# Designing a minibinder against a NADAR domain protein

Look first at a glutamate on one of the target's helices. It is a charged residue with a leucine on one side and an isoleucine on the other, so a binder meets a negative charge and a greasy surface in the same place. The target is a NADAR domain-containing protein from Rhodovirinae.

Here is the target sequence: MTNVLETAQKPIMGFRDEYRWLSNFYHAPITVTGFEYDNTEAAYQAAKTINIQHREQFKHLTGAQAKKQGRNVILRHDWDFVKLEIMELVLRAKFMTHPDLAQKLKDTGSRDIIEFNTWGDTYWGQIKDSKGKLVGDNILGKLLMNIRSDIK

And here is our starting design, a 94-residue minibinder: MKEKEIKKLAKKAKKLHFSGDKKKAKEVLKELRKYEKEILKLGGVDEKTYKEYIEKEKNLEKKAKEKNEKSSLFDFEDFVYEEILLILMRIFRQ

Modelled complex:
Amino acid sequence: MTNVLETAQKPIMGFRDEYRWLSNFYHAPITVTGFEYDNTEAAYQAAKTINIQHREQFKHLTGAQAKKQGRNVILRHDWDFVKLEIMELVLRAKFMTHPDLAQKLKDTGSRDIIEFNTWGDTYWGQIKDSKGKLVGDNILGKLLMNIRSDIK
Amino acid sequence: MKEKEIKKLAKKAKKLHFSGDKKKAKEVLKELRKYEKEILKLGGVDEKTYKEYIEKEKNLEKKAKEKNEKSSLFDFEDFVYEEILLILMRIFRQ
Repeated sequence: MTNVLETAQKPIMGFRDEYRWLSNFYHAPITVTGFEYDNTEAAYQAAKTINIQHREQFKHLTGAQAKKQGRNVILRHDWDFVKLEIMELVLRAKFMTHPDLAQKLKDTGSRDIIEFNTWGDTYWGQIKDSKGKLVGDNILGKLLMNIRSDIK
Repeated sequence: MKEKEIKKLAKKAKKLHFSGDKKKAKEVLKELRKYEKEILKLGGVDEKTYKEYIEKEKNLEKKAKEKNEKSSLFDFEDFVYEEILLILMRIFRQ
């Protein structure tokens, strides 16, 4: 009882160890726009371009390879306006495609999900500032929590 | 009004798409394309820029198919429907 209540209140801080499956780098094949990608990072990075042949080059890439390849795409004109929806699209495909992962997400209950990081990403996640305070928009965590609320 | 009807259809298309009912989602998205100018305006997307990018990619895909004896499994119309869905998801967040 005490452990259940404490766990239910404690945020998930970063996508490591037992929470690795929340990471965009986790191997969880999905199909987006007719191409299968091995992980949501590859699908996200491929969507930076509307060029179909360039998107196809992201098939079979690991998250790390996809992130590196994604630096070389000519960005679609509306990237800054649609990158949130692209992330939602690929994340929803992940949990629709993998019912075991959807159940794991549902089992996190009402806990805050925070993409805590040390590389400075304050849009998708949060970092600790010099005073130890969490700063950042945690948009990835917010998307995951919103998707969790839609799981039956 | 147009925005309220667009929102209703967009919510339906999103639900159908993510429940795996892609055929019905495409039917709703096809109806939504009749409101393309309003959707672009609501989404803050410059119509000229959007149409130029879509047309450029259509022409590049057509040329790629003409050079390849094997047909691509990629469906350009599905690509366009996904693009409209993305814009609608942005307009009607929450």

Every structure and outcome that follows is a computed prediction, untested by experiment.

That glutamate is target E85, and the binder's fourth helix lies across it. The binder's first helix reaches target E88 and R92, while its third helix and the following loop lie beside target I50, N51 and I52. Each variant is made from the best design so far, which we call the reference, and compared with it. All replacements are in the binder.

## The helices around target E85 and I50

We begin with E57→L/E83→V/R93→A, which is predicted to impair binding severely. In the reference, binder E57 rests against target N51. On the fourth helix, E83 forms salt bridges with target R55 and R76, and R93 pairs with target E85 while leaning on target L84. The nonpolar replacements cannot make those bridges, and the model no longer places the binder with confidence. Lost charge pairing is a plausible cause, though this variant cannot divide the blame.

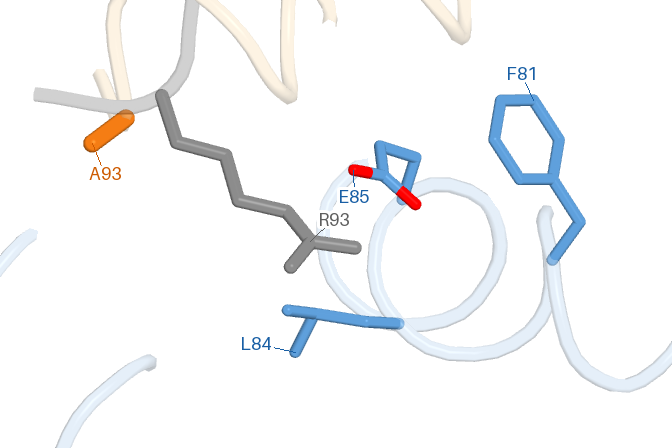
R93→A beside target F81, L84 and E85, with the old side chain in gray, the new one in orange and target residues in blue. Throughout, dashed lines are the polar contacts of just the one model drawn; the text counts only contacts that most of the models share.

Taken alone, R93→A underperforms in silico, though less drastically. Alanine only grazes target E85, giving up both the salt bridge and the contact with target L84. Binder F18 picks up target M96, but that does not compensate. Arginine probably suits this spot because its long stem can lie on the leucine while its tip meets the acid.

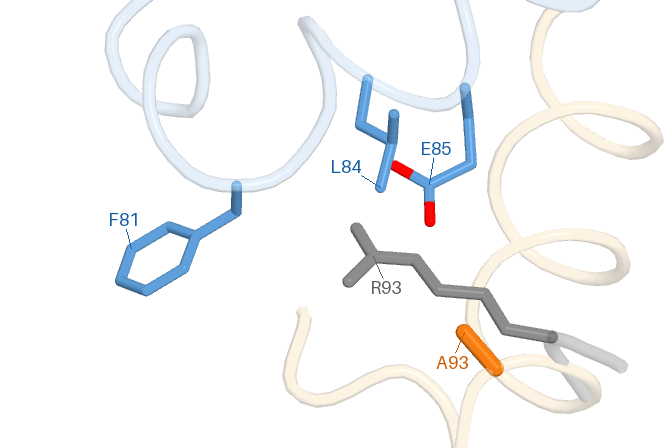
R93→A near target F81, L84 and E85.

On the third helix, E57→I is predicted to be harmless but no help, so the reference stays. The contact with target N51 gives way to contacts with target I50 and I52, natural partners for an isoleucine. Binder K56 also reaches target I50, while binder E83 loses its bridge to target R55. The gains and losses may simply cancel.

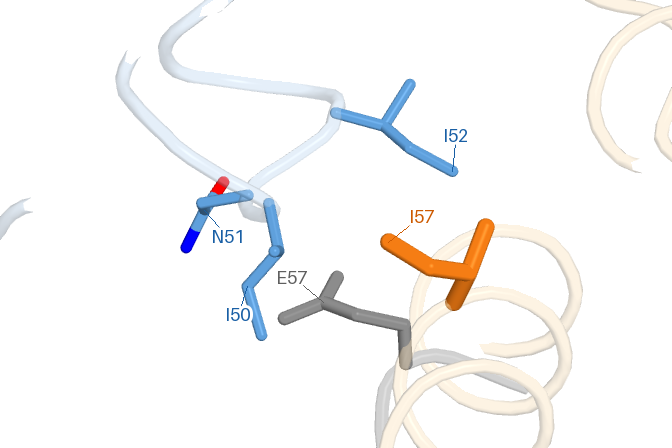
E57→I alongside target I50, N51 and I52.

With E61→N/R93→A, the design is far less likely to bind, by the model. Binder E61, on the third helix, only brushes target Q53 in the reference, yet the variant has no reliable bound arrangement. Since R93→A alone costs less, the asparagine appears to add harm, at least in this pairing. So faint a contact does not explain why.

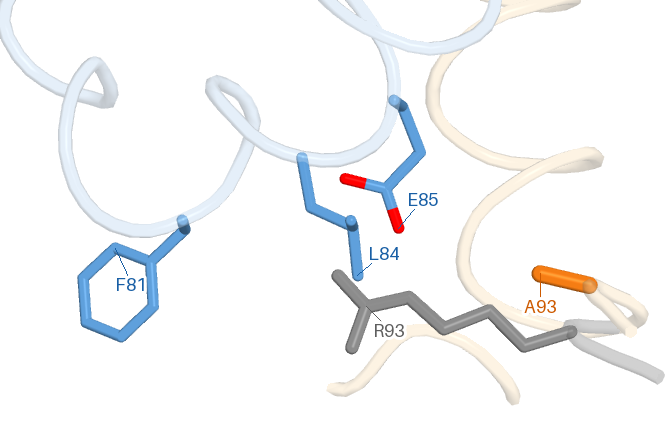
R93→A, shown with target F81, L84 and E85.

F18→L/Y53→D is expected to reduce affinity. On the first helix, F18 covers target L89 and R92, and the smaller leucine keeps only the arginine, although binder M89 now touches target L89. On the third helix, aspartate still meets target I50, but puts a charge where an aromatic ring lay against a hydrocarbon side chain. Either change could account for the decline.

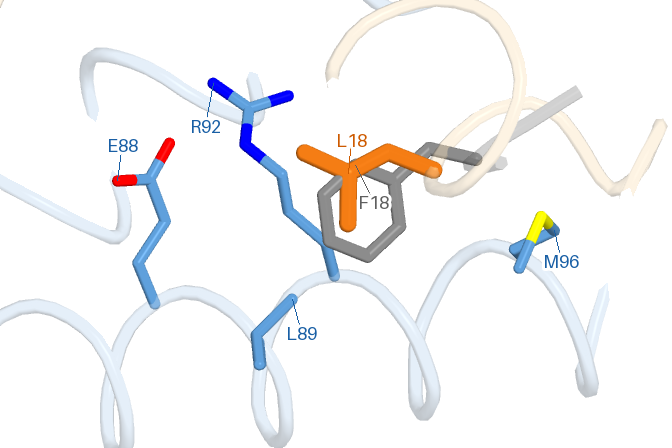
F18→L facing target E88, L89, R92 and M96.

The variant T49→S/L86→F underperforms badly in silico. In the reference, T49 on the third helix touches target H77, and L86 on the fourth nestles among target E85, I86 and L89. Afterward, the model cannot settle on an interface. Serine removes a methyl group, while phenylalanine may be too bulky for the leucine's space, but the two effects are not separated.

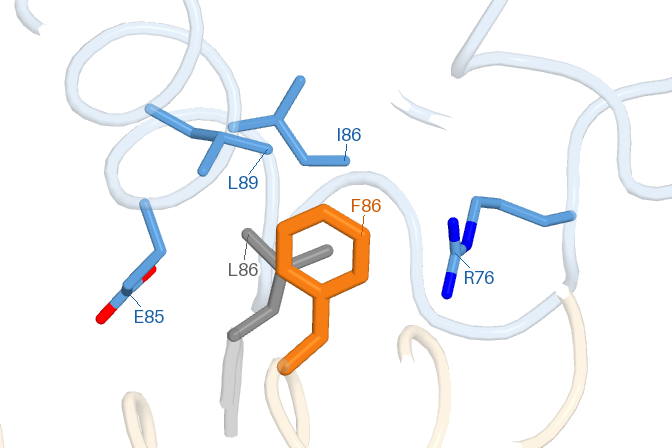
L86→F among target R76, E85, I86 and L89.

## The binder's loop and the helical faces

E61→D/F74→E is predicted to improve binding and becomes the reference. Binder position 61 stays acidic and peripheral, now brushing target I52 in place of Q53. In the loop, F74 lies against target T33, F35 and I52, whereas the glutamate has no lasting partner. Its neighbors step in, with binder L73 reaching target F35 and binder S71 meeting target Q53 and E56. Perhaps the loop settles better this way, though neither replacement can take the credit alone.

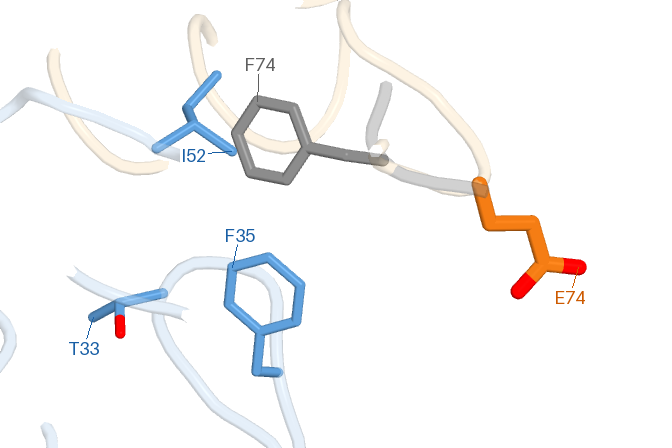
F74→E near target T33, F35 and I52.

On the fourth helix, E82→D/L86→K/R90→I is expected to reduce affinity sharply. In the reference, binder E82 hydrogen-bonds to the backbone of target T33, binder L86 contacts target E85 and I86, and binder R90 lies along target F81 and E85. The variant has no dependable placement. A shorter acid, a charge in a partly greasy site and a branched side chain in place of a long basic one could each contribute.

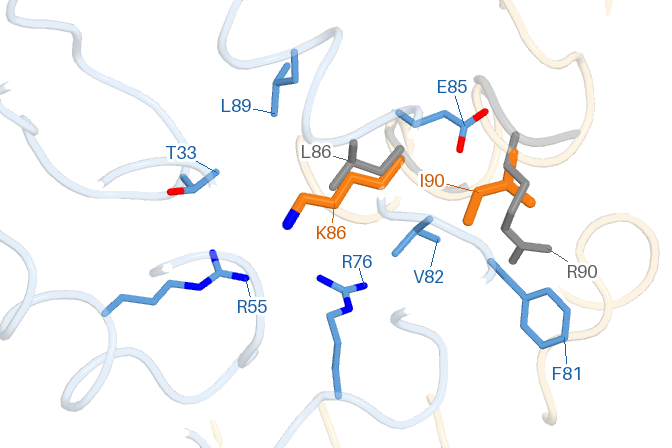
L86→K/R90→I laid onto the earlier design's pose, with target T33, R55, R76, F81, V82, E85 and L89.

A64→V/L86→F leaves the design much less likely to bind, by the model. Binder A64, on the third helix, barely reaches target Q53 in the reference, while binder L86 sits against target E85 and I86. With both enlarged, the interface becomes uncertain. Both variants with F86 fare poorly, which fits a size limit there, but each carries another replacement.

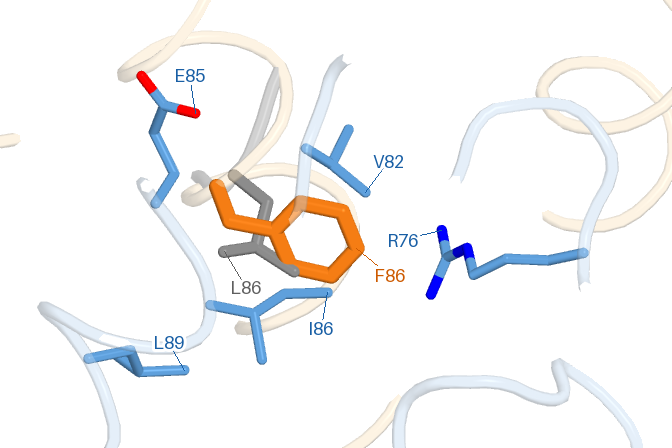
L86→F surrounded by target R76, V82, E85, I86 and L89.

Over on the first helix, K14→E/F18→W is predicted to be very harmful. Binder K14 bridges to target E88 while sitting near the like charge of target R92, and binder F18 covers target L89 and R92. Reversing the charge might seem to suit the arginine, but no convincing complex emerges. Repulsion from target E88, the bulk of tryptophan, or both may be responsible.

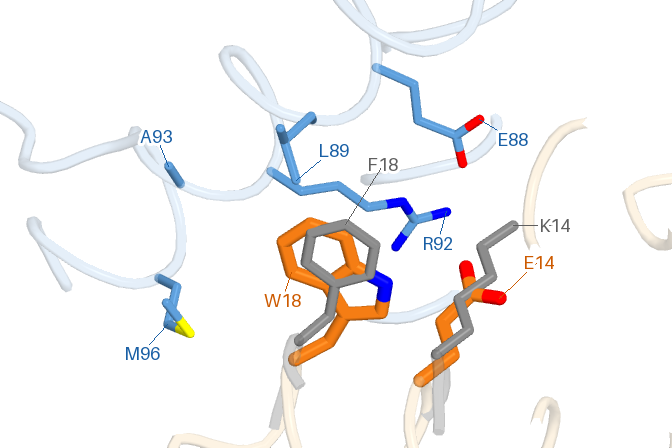
K14→E/F18→W opposite target E88, L89, R92, A93 and M96.

E69→P/F76→Q underperforms by a wide margin in silico. In the loop, position 69 loses its faint touch on target Q53, and on the fourth helix, glutamine fails to keep the contact that F76 makes with target I52. The contacts recently gained by binder S71 and L73 also disappear, although binder F79 finds target R55. Proline may distort the loop, and a polar amide is probably a poor partner for isoleucine.

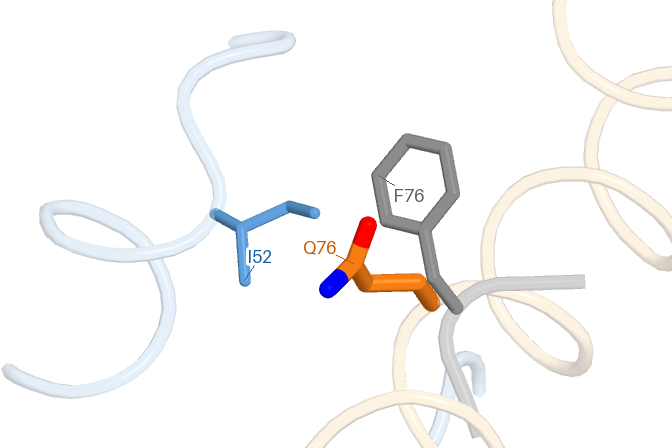
F76→Q next to target I52.

## Around target G34

The single replacement L73→F is expected to enhance affinity greatly, and we carry it forward. The leucine touches target F35 and I52, whereas the ring spreads over target T33, G34 and I52. Glycine has no side chain, so it plausibly leaves a flat stretch of backbone for the ring to cover. Around it, binder S71 moves from target Q53 and E56 to target G34, binder A64 settles against target Q53, and binder F18 reaches target M96. Part of the benefit may come from this wider reseating.

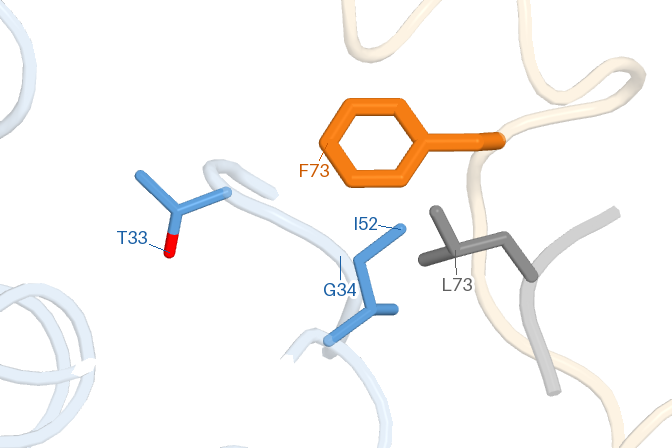
L73→F with target T33, G34 and I52, the old binder laid onto the new pose.

K14→R/S72→N/R90→K outperforms that reference in silico and takes its place. Binder R14 keeps the bridge to target E88 and remains near target R92. In the loop, N72 keeps a backbone-to-backbone hydrogen bond with target G34, gives up serine's side-chain bonds to the backbone of target G34 and F35, and gains contact with target T31. Binder K90 retains the arginine's packing and its hydrogen bond to the backbone of target F81, and adds a salt bridge with target E85. Elsewhere, binder V45 meets target F81 and binder R93 gains a bridge to target E88. Better charge pairing is an attractive explanation, but the gain belongs to the replacements as a set.

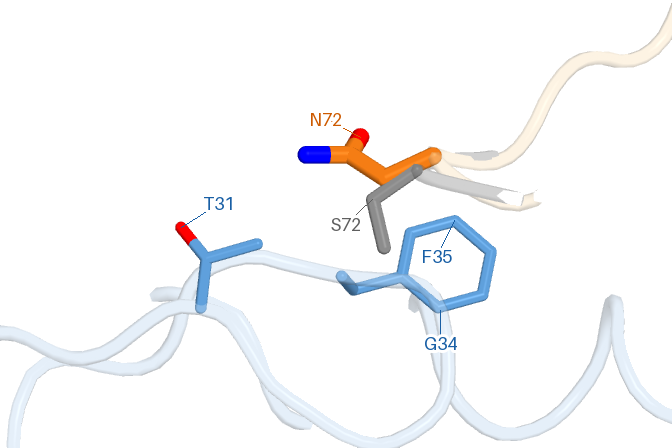
S72→N beside target T31, G34 and F35.

## The flanks at target E88 and I52

R14→I/F79→Y is predicted to impair binding heavily. Isoleucine loses the bridge to target E88 and finds no stable partner. On the fourth helix, the ring at position 79 shifts from target I52 to I50, which binder Y53 now touches too. Binder A64 and E69 leave target Q53, and binder S71 leaves target G34. The missing charge or the added hydroxyl could each unsettle the fit.

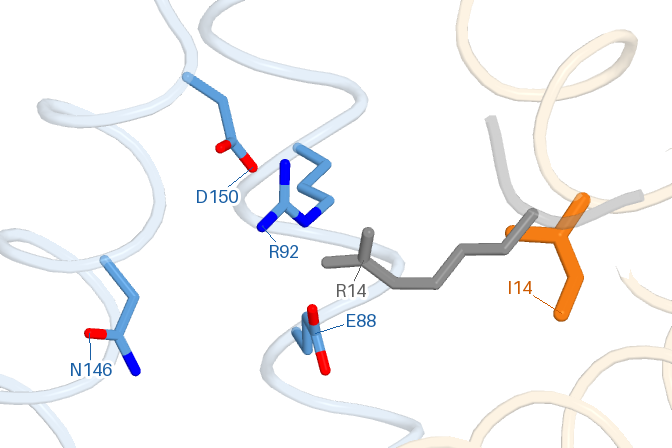
R14→I near target E88, R92, N146 and D150.

By the model, L60→F/S71→F is far less likely to bind. In the reference, L60 on the third helix rests on target N51, and S71 in the loop rests on target G34 and F35. Both new rings turn to target I52 instead. The third helix loses its contacts from T49 to target H77 and from Y53 to target R76, along with the hydrogen bond from E57 to target N51. The extra bulk may push that helix out of place.

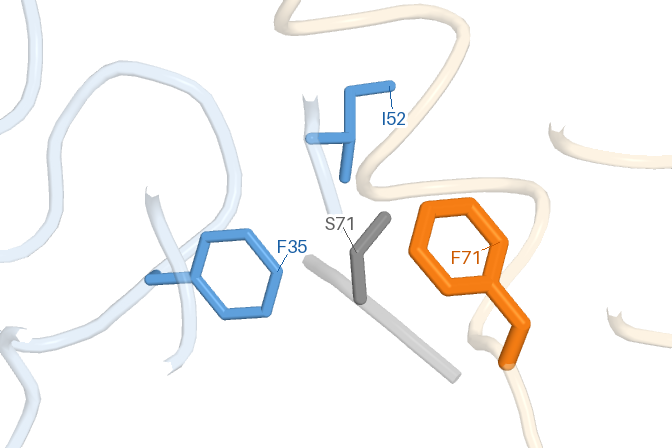
S71→F with target F35 and I52, the old binder laid onto the new pose.

E57→T is predicted to be strongly harmful. In this reference, the glutamate hydrogen-bonds to the backbone of target N51 and I52, whereas threonine merely touches target I52. Binder Y53 slides from target R76 and H77 to target I50, and binder V45 loses target F81. Recall that E57→I is tolerated in the starting design, where the glutamate lacks those hydrogen bonds. The value of this side chain seems to depend on how the surrounding interface sits.

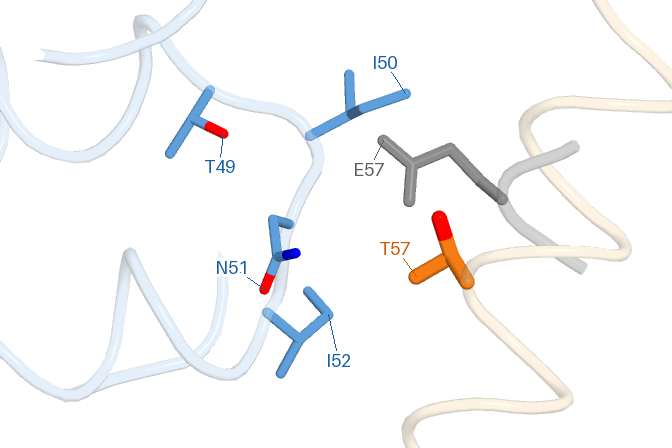
E57→T alongside target T49, I50, N51 and I52.

Further along that helix, A64→I is expected to reduce affinity substantially. Alanine fits against target Q53, but the larger isoleucine holds no consistent contact. Binder Y53 again trades target R76 for I50, binder K56 leaves target I50, and binder E57 loses its bond to target N51. A small side chain here probably lets the helix approach closely.

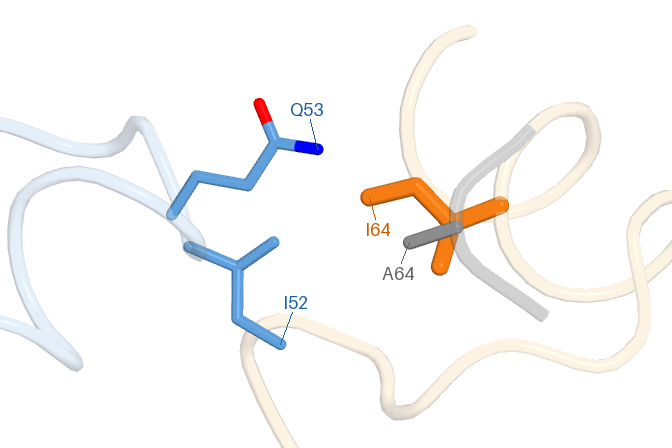
A64→I near target I52 and Q53.

## The whole interface

The best design carries K14→R/E61→D/S72→N/L73→F/F74→E/R90→K. It far outperforms the starting design in silico, and its interface is predicted with confidence.

Here is its sequence: MKEKEIKKLAKKARKLHFSGDKKKAKEVLKELRKYEKEILKLGGVDEKTYKEYIEKEKNLDKKAKEKNEKSNFEDFEDFVYEEILLILMKIFRQ

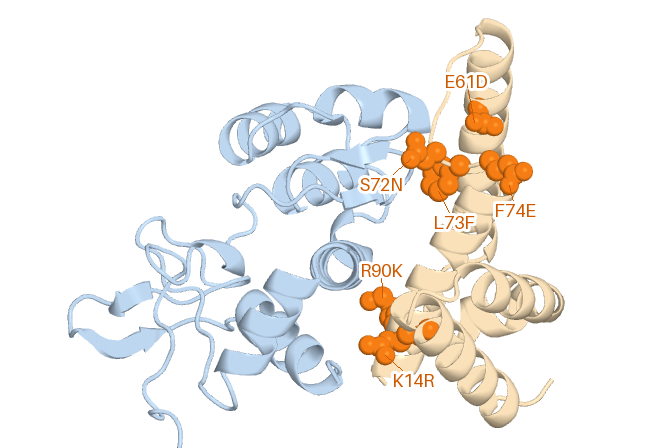
The final complex, with the target in pale blue, the binder in pale orange and the side chains that differ from the start as orange spheres.

So what does this target want? The predictions favor long, positive side chains at binder positions 14, 90 and 93, facing target E85 and E88, with the most direct evidence for R93. Beside them, the best design keeps F18 over target L89, R92 and M96, L86 against target I86 and L89, and E83 paired with target R76, although these binder positions are only ever changed in combinations.

In the binder's loop, the predictions favor phenylalanine at 73, lying over target T33, G34 and I52, next to the backbone hydrogen bond from position 72. The rings of binder F76 and F79 also gather on target I52. On the third helix, the favored residues are a glutamate at 57 that reaches the target backbone and a small alanine at 64.

The changes to avoid, by the same predictions, are removing the charge at binder position 93, shortening E57 once its hydrogen bonds have formed, and enlarging A64. With less certainty, they also argue against losing the positive charge at binder position 14, putting a ring or a charge at 86, and adding rings at 60 and 71 together.